Stepwise changes to a minibinder for a zinc-binding protein

The target is a zinc-binding protein, or possibly one domain of it: MKIRPKVGVVSCSGECCSLGTLSRVATRLILEGVRPETVTLCLPLFLAGDSGEREFAQRFPTIPVDGCHKQCAKKAIEKYSGPTAADVDVEALLEEWDEKAPEDRRVLGEADVELAERVAAEIAKRIDWVQGGQDA

The starting binder is: GGNYHNVRGYQRMRALYYQFEDKVRGMSLDEIRALYEEYAEALRELLIEAGVSEQEIEEFMQEFRERVEELIAELQ

Backbone model:
């Protein structure tokens, strides 16, 4: 299909643990290079009730990228904007891969950056799947 | 076969619908008509992929056509 639907991503924005840091860094990799046309939403603004952020997620597929099983971004979208067709749970991915979360809450070593890149690849797969993409 | 509850299929169709509405706001009438043909084909393909019945597809496409005619009238 030549015309591709616009798609958004929303990081959990967590600062309390290294899983949140992975979610933020992986989402940034998407926006900066891996899929730069992806729209990002601001979770704090969304939760504060901004109609623009909530309307985007109501109209366009929006992928929550959560650091942990609490799924704050997913729950926020589902509460105010509607069901999500795809999502990322970083803790679940690490469990599936038998990988350990980064030791430092915020500072990523080389292995942790590689994990963030691997998470970004998973986000990209969901973006592509949601868009229905036969990519050129 | 109605797979209207398929989240992915519904969201893709809805996204294209709103993308069309946003894109036409700055276009000439001729550009809108050309864009309509591209989006109508894409929307039909998405509905088929989602398993929507032929009857429901034609009803949706008629509604989309009517909406586009309304938009064109408003812009003139």
């Amino acid at each position: 299909m030549k015309i591709r639907p616009k798609v958004g991503v929303v990081s959990c924005s967590g600062e309390c643990c290294s899983l949140g840091t992975l979610s933020r860094v992986a989402t940034r990799l998407i926006l900066e290079g891996v899929r730069p046309e992806t729209v990002t939403l601001c979770l704090p603004l969304f939760l504060a009730g901004d109609s623009g952020e909530r309307e985007f997620a109501q109209r366009f597929p929006t992928i929550p990228v959560d650091g942990c099983h609490k799924q704050c971004a997913k729950k926020a979208i589902e509460k105010y904007s509607g069901p999500t067709a795809a999502d990322v749970d970083v803790e679940a991915l690490l469990e599936e891969w038998d990988e350990k979360a980064p030791e430092d809450r915020r500072v990523l070593g080389e292995a942790d950056v590689e994990l963030a890149e691997r998470v970004a690849a998973e986000i990209a797969k969901r973006i592509d799947w949601v868009q229905g993409g036969q990519d050129a | 076969g109605g797979n209207y509850h398929n989240v992915r299929g519904y969201q893709r169709m809805r996204a294209l619908y709103y993308q069309f509405e946003d894109k036409v706001r700055g276009m000439s009438l001729d550009e809108i008509r050309a864009l309509y043909e591209e989006y109508a084909e894409a929307l039909r393909e998405l509905l088929i992929e989602a398993g929507v019945s032929e009857q429901e597809i034609e009803e949706f496409m008629q509604e989309f056509r009517e909406r586009v005619e309304e938009l064109i009238a408003e812009l003139q």

All structures and outcomes here are computed predictions, and none has been tested by experiment.

Would swapping the starting design for R14E/Y39H improve predicted binding? No, it is a setback. Arg14, on the binder's first helix, hydrogen-bonds to the backbone of target Gln58 and lies against target Arg59. Glutamate cannot donate that bond and only grazes Arg59. On the second helix, His39 keeps the tyrosine's contact with target Ile3. Binder Glu49 gains a salt bridge to target Arg4, but packing on target Pro5 and Ala85 thins, so the cost may extend beyond the lost bond.

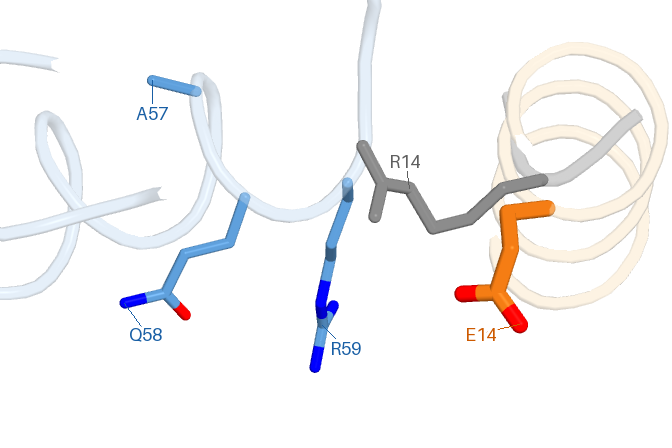
R14E near target Gln58 and Arg59, with the old side chain gray, the new one orange and target residues blue. Each close-up shows one of several predicted models, with close polar atoms joined by dashes; the description keeps to bonds found in a majority of the models.

Does R12M/I57V weaken or strengthen the predicted grip? It weakens it greatly, and the variant cannot be placed reliably on the target. Binder Arg12, on the first helix, touches target Pro5 and Val130 and hydrogen-bonds to the Val130 backbone, which methionine's side chain cannot do. Ile57, on the binder's third helix, has no lasting target contact. This step cannot tell us which substitution matters.

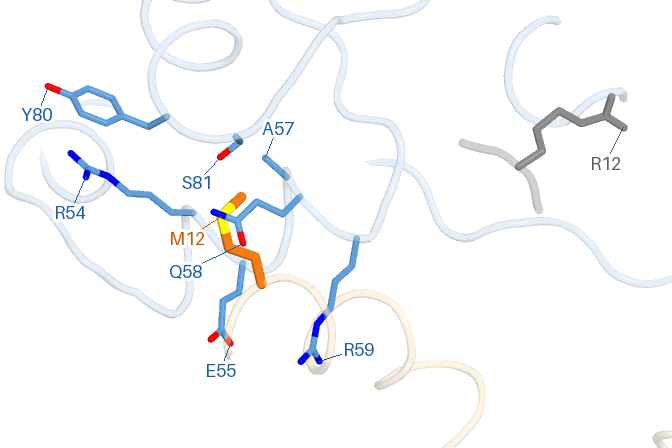
R12M laid onto the earlier design's pose, with target Arg54, Gln58, Arg59 and Tyr80 among the residues drawn.

Would R8V/Y18Q be expected to outcompete the incumbent, the best design so far? No, it would plausibly lose by a wide margin, and no convincing complex emerges. Both positions are on the binder's first helix. Arg8 rests against target Trp129 and bonds to its backbone, while Tyr18 lies against target Arg59 and Phe60. Valine lacks the reach and the donor group, and glutamine lacks the ring, so either loss could be responsible.

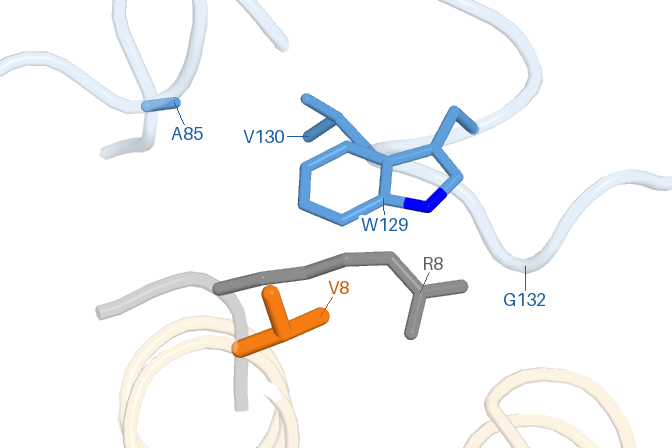
R8V with target Ala85, Trp129, Val130 and Gly132.

Would moving to Q19E/A42E improve the modelled interface? No, it is a setback, with an uncertain binding position. Gln19, on the binder's first helix, hydrogen-bonds to the backbone of target Arg4 and Lys6. Glutamate keeps its shape but gives up the amide donor. Ala42, on the second helix, sits against target Met1 and Ile3, greasy neighbours that probably suit a charge poorly.

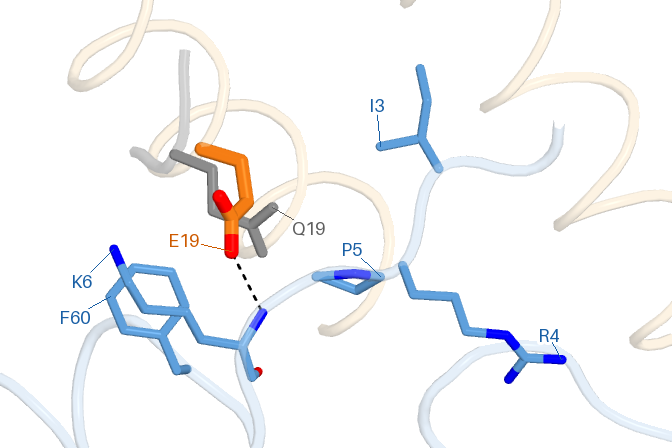
Q19E with target Arg4, Pro5, Lys6 and Phe60.

What does Y18F/F20L do to the predicted grip? It weakens it, and the placement becomes unreliable. Phe18 keeps the ring that meets target Arg59 and Phe60, dropping only the hydroxyl. Phe20, also on the binder's first helix, makes no steady contact with the target but may support the fold. The earlier contacts do not explain this result.

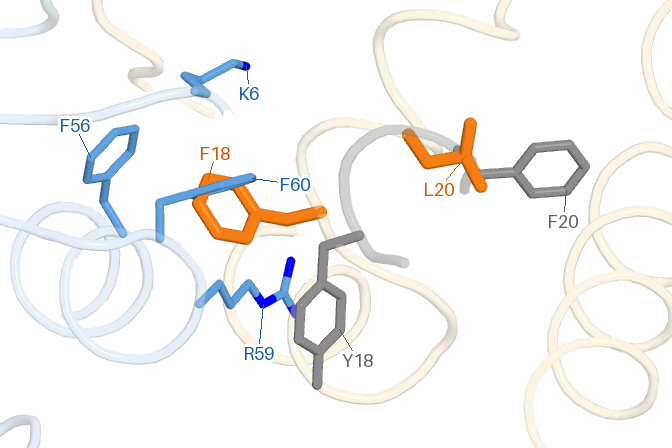
Y18F/F20L laid onto the earlier design's pose, near target Lys6, Phe56, Arg59 and Phe60.

Would Q19R/E45D beat the incumbent for the target? No, it is predicted to lose badly, with no dependable pose. Arginine replaces binder Gln19 with a longer, positive side chain beside target Arg4 and Lys6. Glu45, on the binder's second helix, only brushes target Met1. Position 19 is the likelier cause, and since both charges have now fared poorly there, the fit of the neutral amide may be what counts.

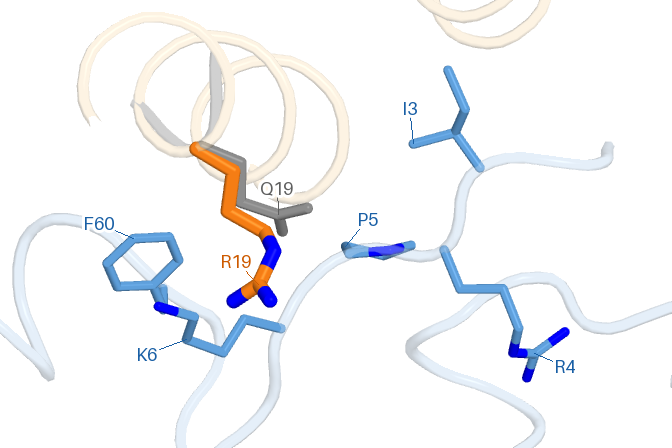
Q19R laid onto the earlier design's pose, near target Arg4, Pro5 and Lys6.

Would R14Y/A42W be a predicted improvement on the incumbent? No, it is a large setback, and the model finds no trustworthy placement. Tyrosine replaces the flexible binder arginine that reaches the backbone of target Gln58. Tryptophan puts the largest side chain where a methyl group meets target Met1 and Ile3. Crowding at either site is a reasonable guess.

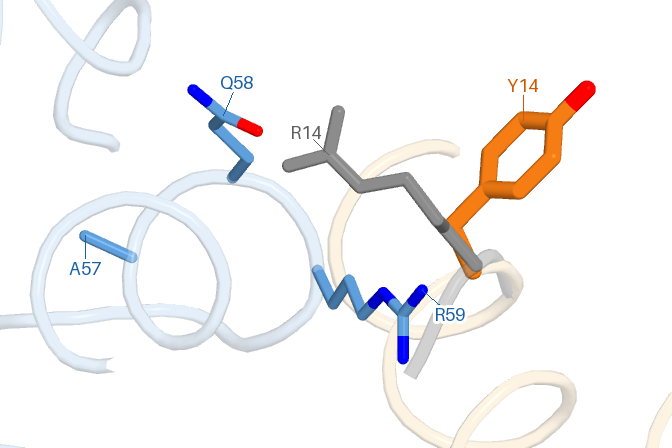
R14Y laid onto the earlier design's pose, near target Ala57, Gln58 and Arg59.

Does R12Y/A15M loosen or tighten the modelled grip? It loosens it sharply, leaving the pose in doubt. Binder Ala15, on the first helix, nestles against target Pro5 and Phe60, where methionine may not fit. One turn away, tyrosine puts a rigid ring in place of the arginine that bonds to target Val130. The added bulk may hold the helix off the surface.

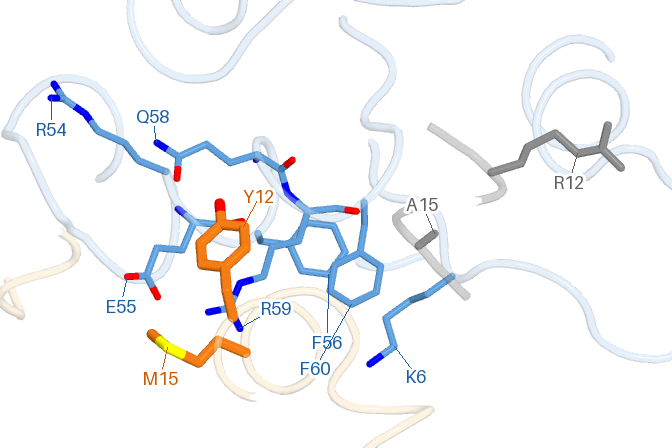
R12Y/A15M laid onto the earlier design's pose, with target Lys6, Phe56, Arg59 and Phe60 among the residues drawn.

Would R12M/V52F be expected to outcompete the incumbent? Yes, plausibly by a wide margin, and it becomes the new incumbent. Binder Met12 gives up the contacts with target Val130 but stays against Pro5, a good nonpolar partner. Binder Leu46 now reaches Pro5 too, and binder Glu49 gains a backbone hydrogen bond with target Gln134. Position 52, in a binder loop, has no steady target contact before or after. R12M fared very badly alongside I57V, so its value seems to depend on context. Phe52 may help indirectly, perhaps by settling the fold.

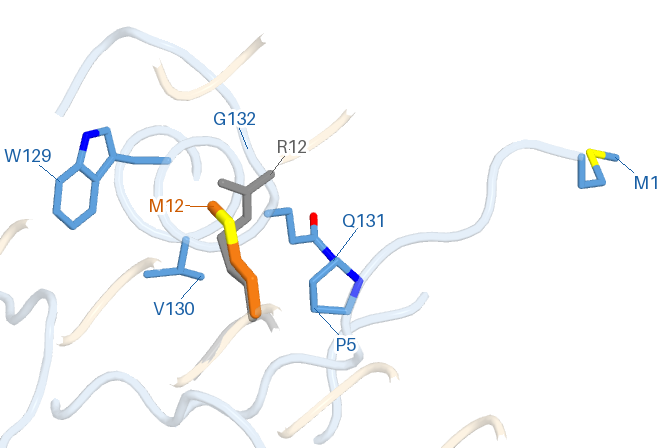
R12M with target Pro5, Trp129, Val130 and Gly132.

Would adding E38L/A42L improve predicted binding? No, it is a setback. On the binder's second helix, Glu38 and Ala42 both touch target Ile3. Leu42 keeps that contact, while Leu38 meets target Met1 instead. These greasy pairings look sensible, and the contacts give no clear reason for the decline. Still, every larger residue tried at position 42 has been part of a losing variant, which suggests limited room.

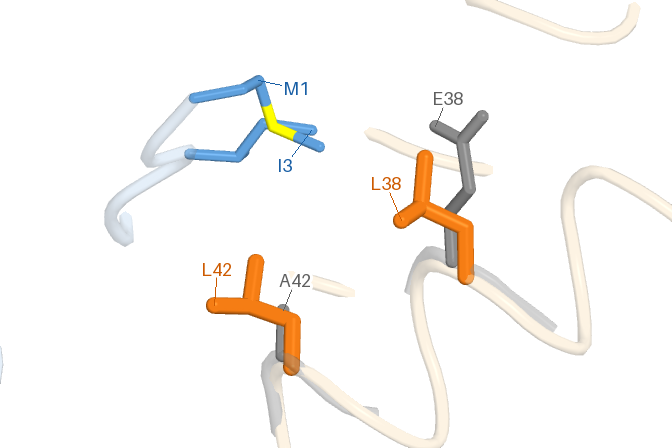
E38L/A42L with target Met1 and Ile3.

Does R8T/Y18Q weaken or strengthen the predicted hold? It weakens it greatly, and no reliable complex forms in the model. In the incumbent, binder Arg8 bonds to the backbone of target Trp129 and Gly133, and threonine is probably too short to do the same. Gln18 again removes the ring from target Arg59 and Phe60. Both substitutions at position 8 come with Y18Q, so their effects remain entangled.

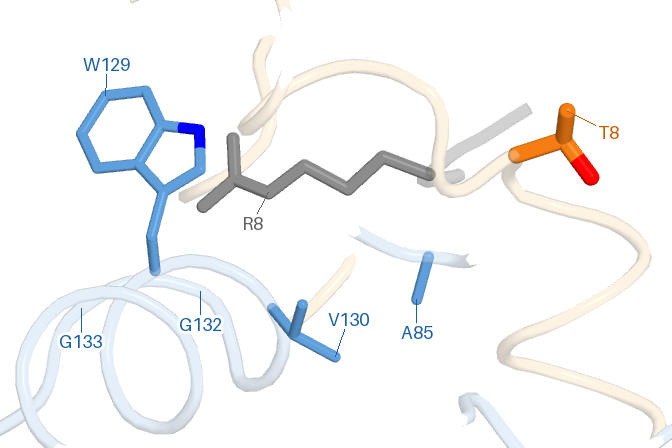
R8T with target Trp129, Val130, Gly132 and Gly133.

Would Q11L/R14I win out over the incumbent? Plausibly not, since they look evenly matched in the prediction, and the incumbent stays. On the binder's first helix, Leu11 keeps glutamine's contact with target Pro61 but loses its bond to the Pro83 backbone. Ile14 still leans on target Arg59 but loses the backbone bonds to Gln58 and Arg59. Meanwhile binder Asn3, Tyr4 and Arg8 gain contacts with target Trp129, Ala85 and Val130 respectively. These may compensate, so the lost bonds appear replaceable.

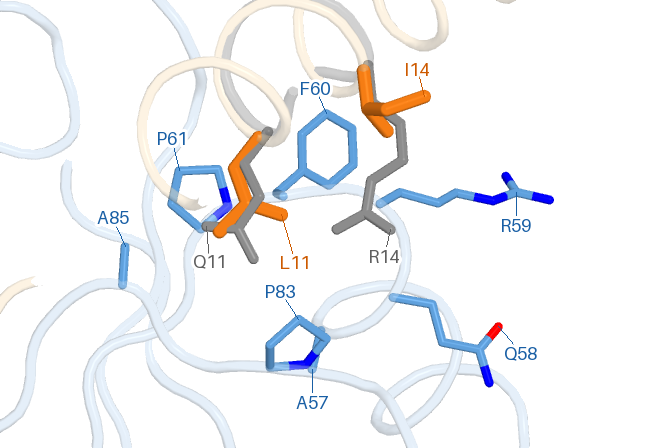
Q11L/R14I with target Gln58, Arg59, Pro61 and Pro83.

Would switching to L16A/L46V improve the computed interface? No, it is a large setback. Binder Leu16 and Leu46, on the first and second helices, both cover target Pro5. Ala16 retains only its contact with target Ile3, and Val46 leaves Arg4 and Pro5, merely skimming Ile3 and Gly132. Binder Tyr39 picks up target Met1, but shortening both leucines probably strips too much nonpolar cover from the proline.

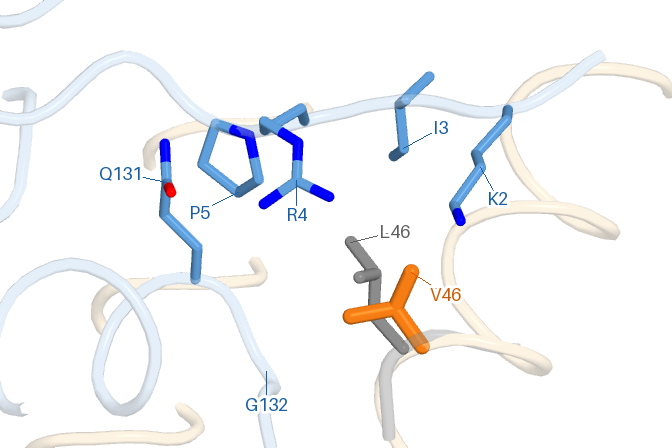
L46V with target Ile3, Arg4, Pro5 and Gly132.

How does Q11E/Y39F change the predicted grip? It weakens it severely, and the binder's position is uncertain. Binder Glu11 cannot donate a bond to the backbone of target Pro83, while Phe39 keeps the ring that meets target Ile3. The variant with Leu11 holds its own without that bond, so a charge placed among the target's prolines is a likelier problem. The loss of the Tyr39 hydroxyl may also contribute.

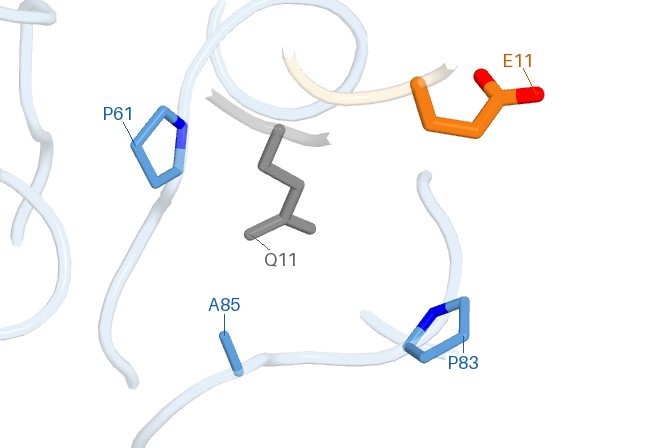
Q11E laid onto the earlier design's pose, near target Pro61, Pro83 and Ala85.

Would G2P/R14K be expected to outcompete the incumbent? Yes, plausibly it would, and both substitutions are carried forward. Binder Lys14 keeps the bond to the backbone of target Gln58 and lets go of Arg59, perhaps easing the meeting of like charges. Binder Leu16 gains target Arg4, while binder Glu49 loses its bond with target Gln134. Position 2 has no steady target contact either way, though proline may stiffen the loop at the binder's start. Neither substitution can be credited alone.

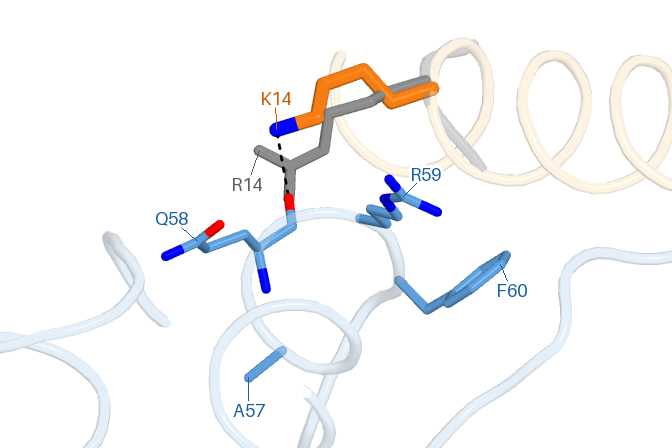
R14K with target Gln58, Arg59 and Phe60.

Would trading the incumbent for E21R/I57V improve predicted binding? No, it is a lateral change and is not kept. Binder Glu21, on the first helix, has no steady target contact, and arginine there brings a like charge near target Arg59 at no evident net cost. Val57 stays clear of the target, like the isoleucine before it. Its tolerance here makes I57V hard to blame alone for the earlier result with R12M.

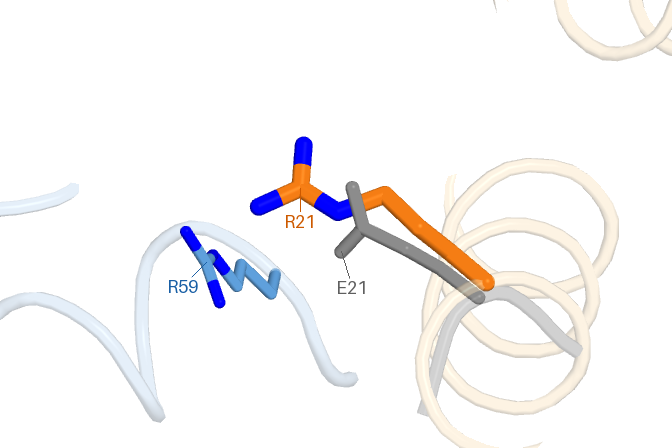
E21R with target Arg59.

Does Q11N/E49Q weaken or strengthen the modelled grip? It weakens it. Binder Asn11 still touches target Pro61 but loses the bond to the Pro83 backbone. On the binder's second helix, Gln49 turns a glancing contact with target Gln134 into a backbone hydrogen bond. Asparagine may be too short for glutamine's bond and too polar to pack as leucine does, although E49Q could share the cost.

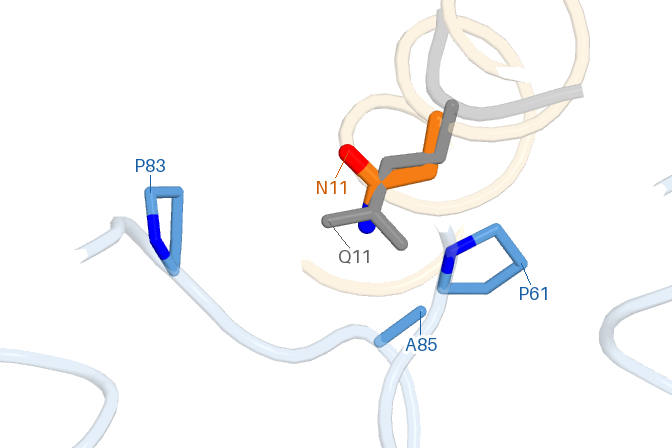
Q11N with target Pro61, Pro83 and Ala85.

Would Q19G/L46K outcompete the incumbent? No, it is predicted to lose heavily. Binder Gly19 gives up the backbone bonds to target Arg4 and Lys6 and hardly reaches Phe60, and glycine also tends to destabilize helices. Lys46 touches target Pro5 more firmly than the incumbent's leucine, but adds a positive charge near target Lys2 and Arg4. Binder Met12 loses Pro5, and binder Leu16 loses Ile3 and Arg4, suggesting that this whole target segment is held more loosely.

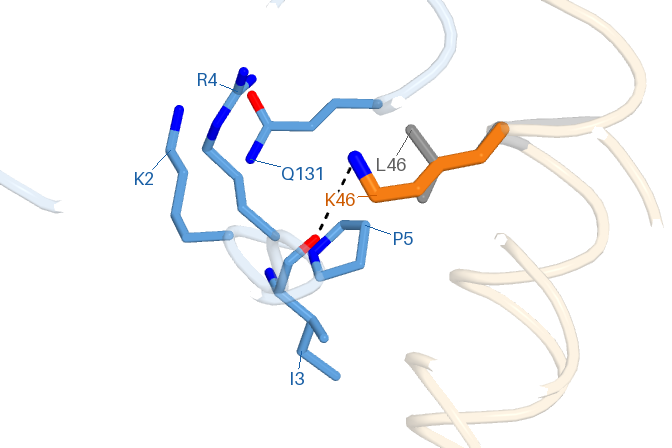
L46K with target Lys2, Ile3, Arg4 and Pro5.

The best design overall carries G2P/R12M/R14K/V52F, has a confidently modelled interface and is predicted to bind far better than the start: GPNYHNVRGYQMMKALYYQFEDKVRGMSLDEIRALYEEYAEALRELLIEAGFSEQEIEEFMQEFRERVEELIAELQ

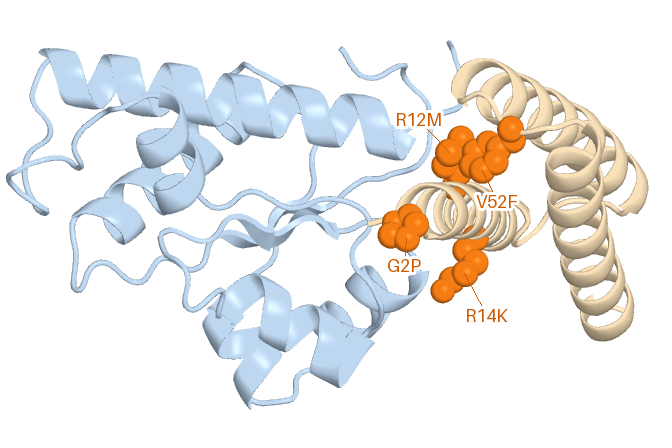
The whole final complex, with the target pale blue, the binder pale orange and the side chains that differ from the start as orange spheres.

The predictions favor a binder whose first helix combines nonpolar packing with hydrogen bonds to the target's backbone. Around target Ile3 to Lys6, they favor Met12 and Leu16 against Pro5, with Leu46 nearby and the neutral amide of Gln19 bonding to Arg4 and Lys6. Binder positions 15 and 42 do best as alanine, and Glu38 and Tyr39 help cover target Ile3.

Elsewhere, they favor binder Arg8 reaching target Trp129 and Gly133, Tyr18 against target Arg59 and Phe60, and Lys14 bonding to target Gln58. Binder position 11 suits glutamine beside target Pro61 and Pro83, although Leu11 with Ile14 does about as well. Pro2 and Phe52 are worth retaining despite their lack of steady target contact.

The changes to avoid are bulk at binder positions 15 and 42, charge at 19, an acid at 11, and shorter side chains at 8, 16, 19 and 46, along with losing the ring at 18. Every substitution here is tried with a partner, so each of these preferences is an inference from pairs.